# Mutating a minibinder against a DksA/TraR zinc finger protein

The target is a bacterial zinc finger DksA/TraR C4-type domain-containing protein.

Target sequence: MAAMDKNKLVHFTKKLLTEYERVQKELGYLQTDIAELEGTSLVTEYEEKSSIEEQKDYILNFLTHDAAELKEIQLALQKTLDGTYGICERCGQTIEEDRLEAVPTGRYCKKCEEELEKEQR

Starting binder: MSRRRRRALRESREASRAFQRALRRLVEALENGGDDDDIARARRVAEHASPILWKASDEFLRAQ

Predicted starting complex, target first:
């Protein structure tokens, strides 16, 4: 059944919002770190600039991961508004609640996740 | 950081906060037994904020 009862929907929406806030805060710290390195680069000579660019590349990898995570959470939150949260994107069946409890941004039920993994082999 | 990247970041964070606030108000209406009109109003505010967030998020990623 597509619809989740009100209490469960509230529960998962709260989980998603908490995680969104955590990741958003982390992303903000990483962007501040990049801005500080960019300021240092403006006043620094050649050799120090190379080290700064390596540090920036390292931080940008984490920023990319956080941005991807935020998009997954945004999608899940949109589904709570659309009434489609907890519906498998592949088969249309309800995603198991224990899977959603473990990974609230989950898009597939257990069966379809296993099928997708076989297709990657 | 360039002015374009800083503006895109600021706008993305503002849109994110607006969306989060709207969803929290919807959750509060649902938990506190808000009548159907209160819940519908809170939902519509969240639905209005969502496309603004998606646009701001896309512009932020393009500015990277």

All structures and mutation effects here are computed predictions, not measurements.

## Step 1: S57->T

Q: Binder S57, in helix 2, hydrogen-bonds to target Q74. What does threonine do here?

A: The mutant is a better predicted binder and becomes the parent. T57 keeps the bond and also packs against Q74, probably through its extra methyl group.

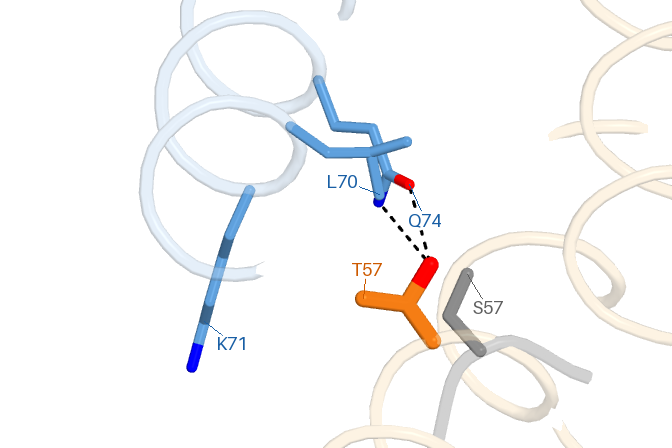
S57->T beside target L70, K71 and Q74, with the old side chain gray, the new one orange and target residues blue. The close-ups each come from a single predicted structure, whose polar contacts are dashed; the text goes by what most predictions agree on, which may be fewer bonds.

## Step 2: F19->L

Q: Binder F19, in helix 1, rests against target L77 and L81. How does leucine compare?

A: It is expected to hurt badly, so the parent stays. L19 makes no lasting target contact and is probably too short to reach this hydrophobic patch.

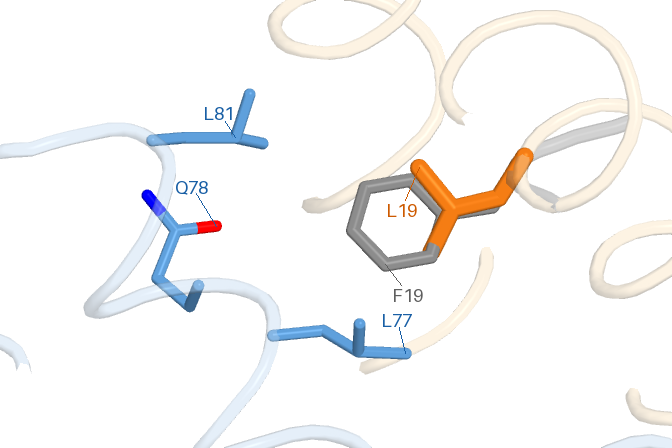
F19->L near target L77, Q78 and L81.

## Step 3: F19->Y and E47->D

Q: Binder F19 lies on target L77 and L81, while binder E47, in helix 2, grazes L81. What happens when both change?

A: The result is a much poorer predicted binder and is discarded. Y19 packs against target Q74 and L77, and D47 hydrogen-bonds to target Q78, but binder T57 loses its bond to Q74. The added hydroxyl may disturb this region, though neither mutation is tested alone.

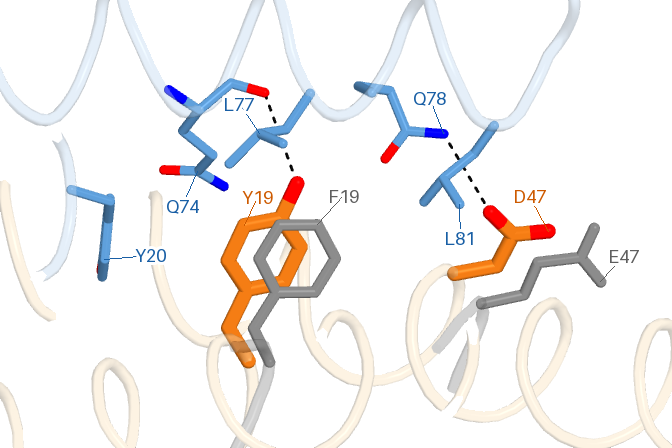
F19->Y and E47->D with target Y20, Q74, L77, Q78 and L81.

## Step 4: R10->T

Q: Binder R10, in helix 1, only brushes target Q31. What follows from shortening it?

A: Predicted binding holds steady, and the parent remains. T10 is just as marginal, suggesting that this position contributes little.

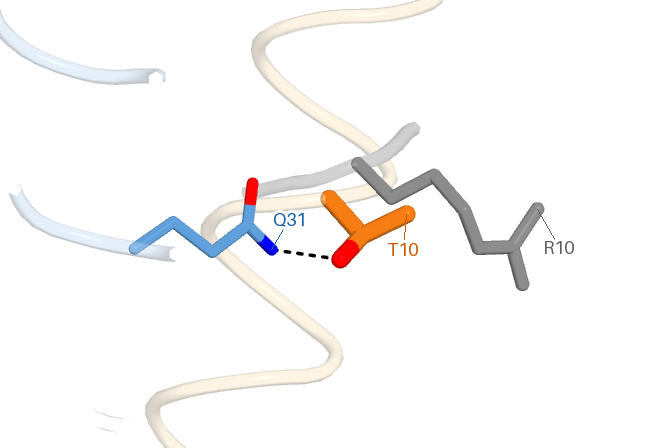
R10->T near target Q31.

## Step 5: R43->F and W54->H

Q: In helix 2, binder R43 hydrogen-bonds to the backbone of target L81, and binder W54 covers target K71, Q74 and L75. How does this pair of mutations fare?

A: It is expected to hurt greatly and is dropped. F43 packs against target L77, Q78 and L81, while H54 touches target L70 and hydrogen-bonds to Q74. The binder shifts and its T57 loses the bond to Q74, which may explain the decline. Either mutation could be responsible.

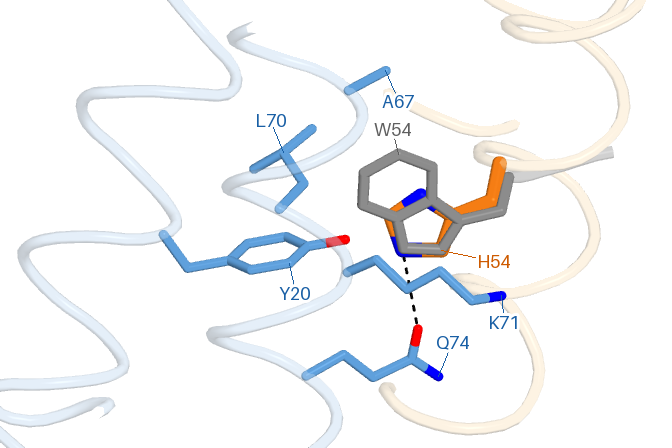
W54->H with target Y20, A67, L70, K71 and Q74, the old binder overlaid on the new pose.

## Step 6: S2->R

Q: Binder S2, in the N-terminal loop, lies just within reach of target E38. What does a positive charge do?

A: The mutant is neither a better nor a poorer predicted binder, so it is not kept. R2 forms a salt bridge with E38, but an ion pair on a probably mobile end may be worth little.

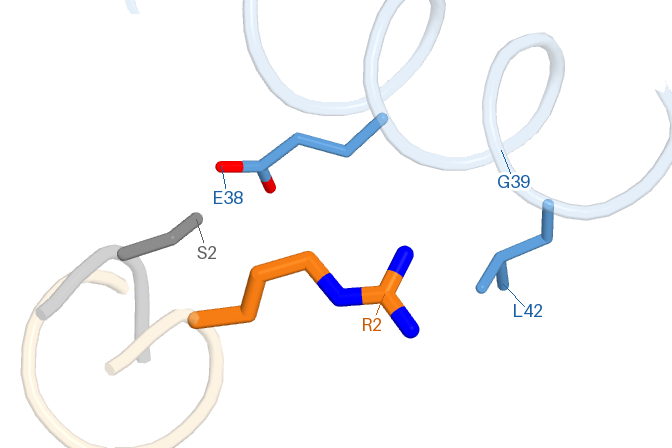
S2->R near target E38, G39 and L42.

## Step 7: R13->K

Q: Binder R13, in helix 1, hydrogen-bonds to the backbone of target Q24 and lies against target G28. How does lysine compare?

A: No real change is predicted, and the parent stands. K13 hardly reaches Q24, so the arginine's contacts seem dispensable.

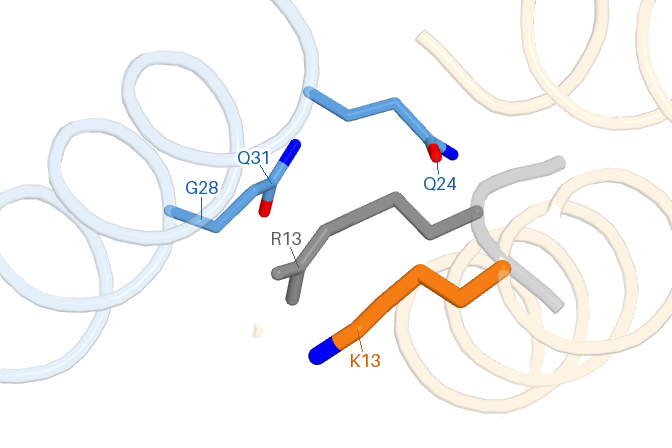
R13->K with target Q24, G28 and Q31.

## Step 8: F19->W

Q: Binder F19 sits against target L77 and L81. What does a larger ring do?

A: It is expected neither to help nor to hurt, so F19 stays. W19 contacts target Y20, Q74, L77 and Q78. A broad aromatic face apparently fills the site in a way leucine cannot.

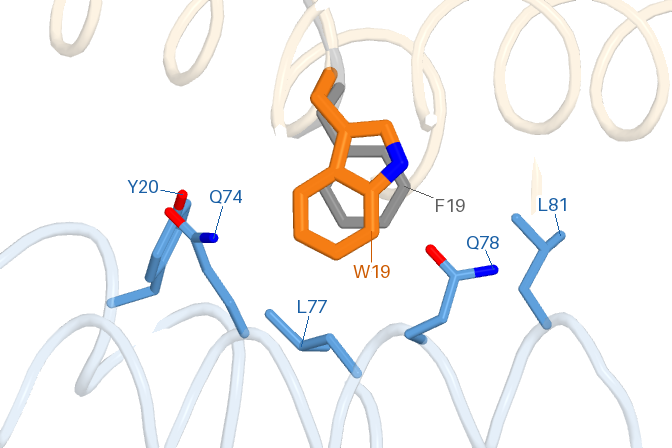
F19->W among target Y20, Q74, L77, Q78 and L81.

## Step 9: F60->E

Q: Binder F60, in helix 2, leans on target A67. What happens with an acidic side chain?

A: Predicted binding is about the same, and the parent is retained. E60 has no consistent target contact, which suggests that the ring is not essential.

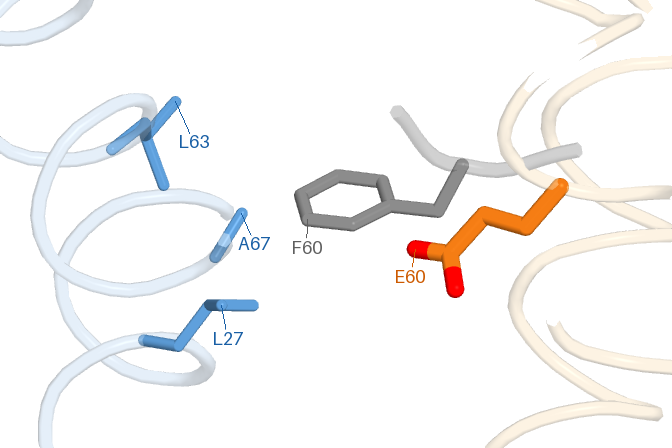
F60->E near target L27, L63 and A67.

## Step 10: S16->A

Q: Binder S16, in helix 1, packs against and hydrogen-bonds to target Y20 and Q24. What does removing its hydroxyl do?

A: This is expected to help, and the mutant becomes the parent. A16 loses the bonds but keeps the packing. Alanine favors helices and has no polar group to strip of water, which may outweigh the loss.

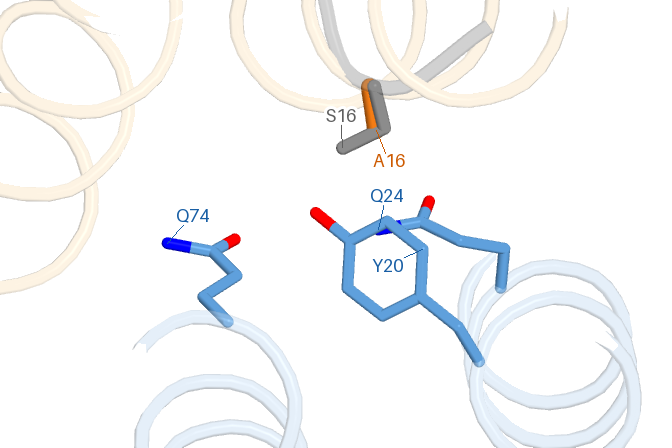
S16->A with target Y20, Q24 and Q74.

## Step 11: R5->T

Q: Binder R5, early in helix 1, now rests on target L60. How does threonine fare?

A: The prediction scarcely moves, so R5 stays. T5 loses regular contact with the target, implying that little depends on this side chain.

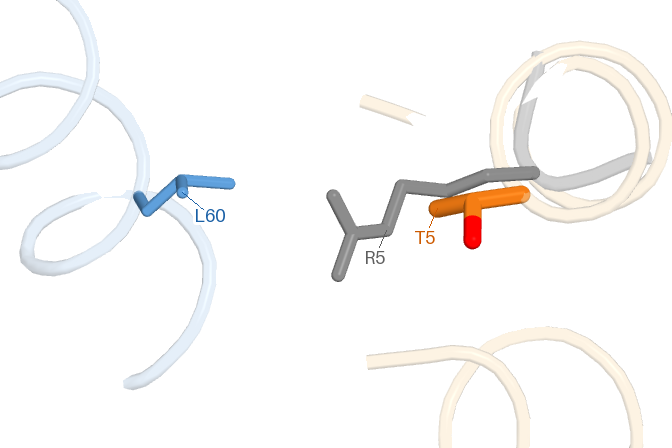
R5->T near target L60.

## Step 12: R10->T

Q: Binder R10 still skims target Q31. What does threonine do in the current parent?

A: Again it is expected to make no difference and is left out. T10 now hydrogen-bonds to Q31, but at this peripheral site the bond may merely replace one with water.

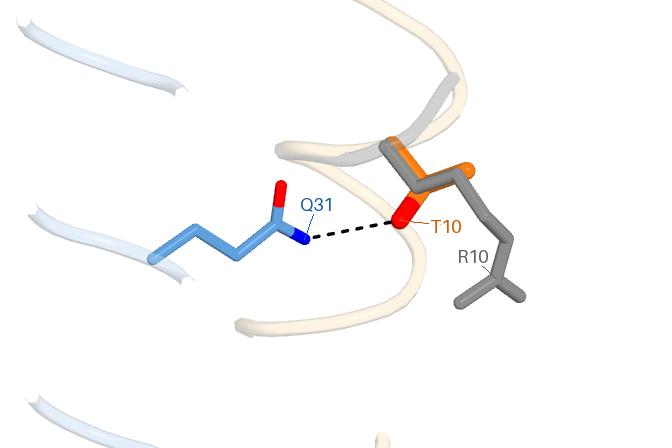
R10->T beside target Q31.

## Step 13: R10->E and F19->A

Q: Binder R10 grazes target Q31, and binder F19 now packs against target L77. What comes of replacing both?

A: A far poorer predicted binder results, and the parent stays. E10 hydrogen-bonds to Q31, A19 loses touch with the target, and binder S50 and T57 lose their bonds to target Q78 and Q74. Given step 2, the missing ring is the likelier cause, though E10 is not tested alone.

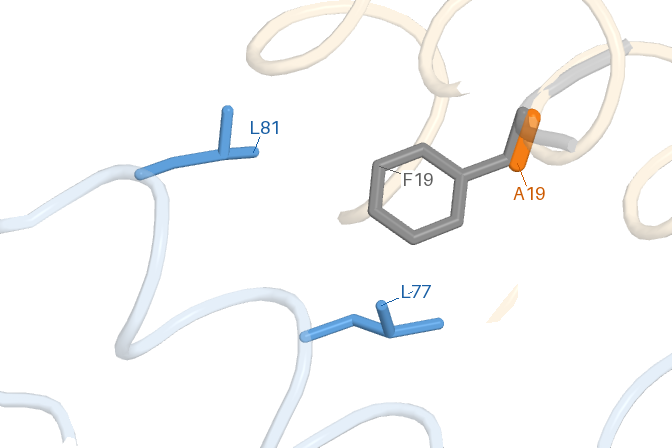
F19->A near target L77 and L81.

## Step 14: F60->I

Q: In this parent, binder F60 makes only faint contact with target A67. What does isoleucine do?

A: It is expected to hurt severely and is not kept. I60 packs against A67, and binder R13 loses its backbone bond to target Q24. These contacts do not explain the decline, especially as glutamate was tolerated here in an earlier parent.

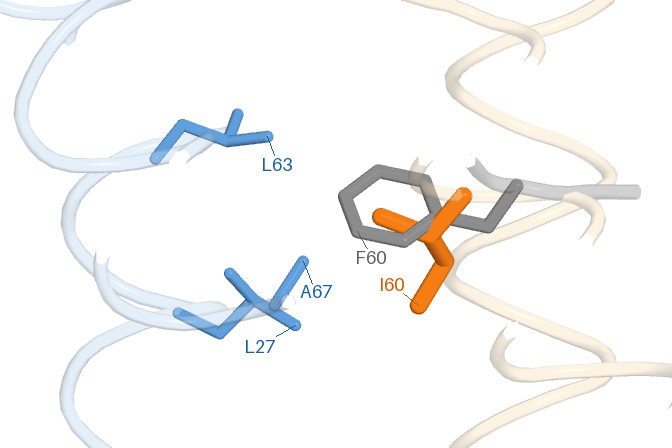
F60->I with target L27, L63 and A67.

## Step 15: L53->A and W54->N

Q: In helix 2, binder L53 packs against target Q74, and binder W54 against target K71, Q74 and L75. What happens when both shrink?

A: Together they give a better predicted binder, the new parent. The backbone of A53 hydrogen-bonds to Q74, and N54 bonds to target Q78. In helix 1, binder R5 and R13 gain bonds to target T64 and Q31. Less bulk may let the binder settle against the glutamines, but neither mutation can be credited alone.

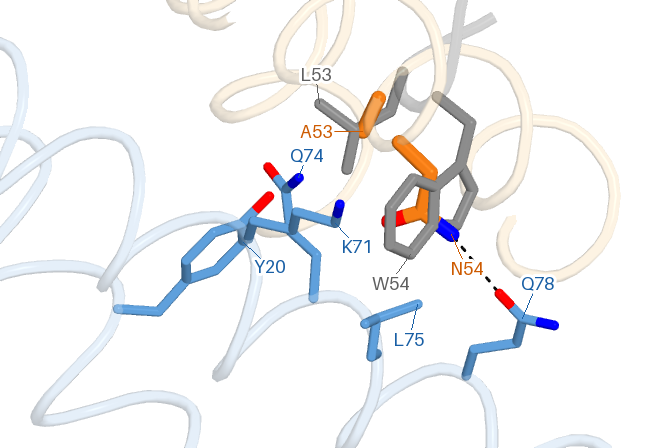
L53->A and W54->N with target Y20, K71, Q74, L75 and Q78.

## Step 16: R13->M

Q: Binder R13 now hydrogen-bonds to target Q31. How does a nonpolar side chain compare?

A: The two are comparable predicted binders, so R13 stays. M13 packs against target L27 instead. As with lysine, the position appears tolerant.

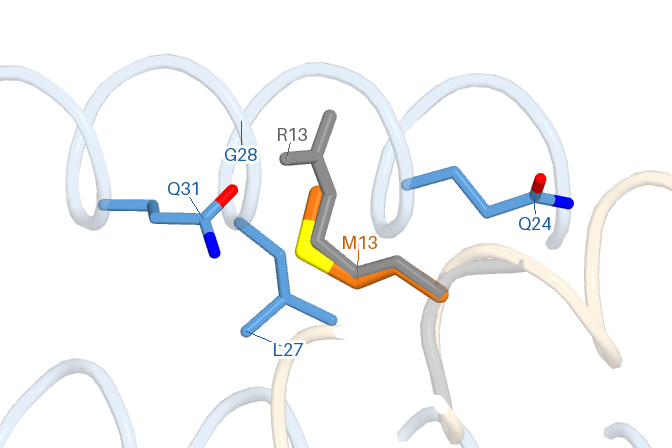
R13->M near target Q24, L27, G28 and Q31.

## The best design

The step 15 design carries S16->A, L53->A, W54->N and S57->T. It is a far better predicted binder than the starting design, and its interface is modelled with confidence.

Its sequence: MSRRRRRALRESREAARAFQRALRRLVEALENGGDDDDIARARRVAEHASPIANKATDEFLRAQ

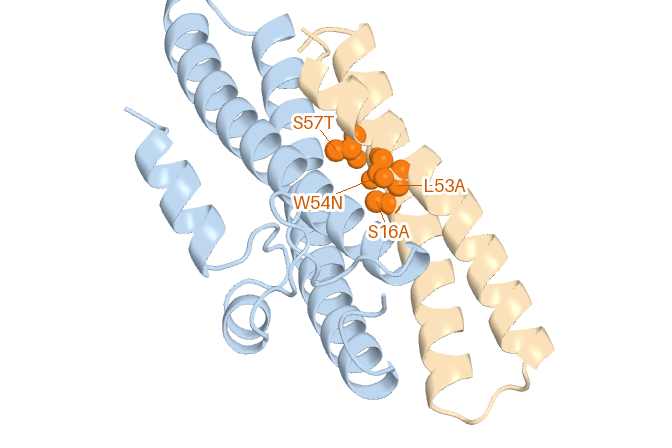
The whole final complex, with the target pale blue, the binder pale orange and side chains that differ from the start as orange spheres.

## What this target wants

The predictions favor a large aromatic at binder position 19, where phenylalanine meets target Y20, Q74, L77 and L81. Tryptophan also serves. Leucine is best avoided, and tyrosine and alanine both appear in much poorer double mutants.

Near target Y20 and Q24, the predictions prefer alanine to serine at binder position 16. Along target K71, Q74 and Q78, they favor compact binder residues: T57, which both packs and hydrogen-bonds, and A53 paired with N54. Every mutant that loses the bond from binder T57 to target Q74 is a much poorer predicted binder. The binder combination F43 with H54 is disfavored, as is I60.

Binder L23, V27 and L30 add hydrophobic packing, and binder R24, E31 and D58 form salt bridges with target E21, K14 and K71, though none is tested by mutation. Binder positions 2, 5, 10 and 13 tolerate the single mutations tried, and new polar contacts at 2 and 10 bring no predicted gain.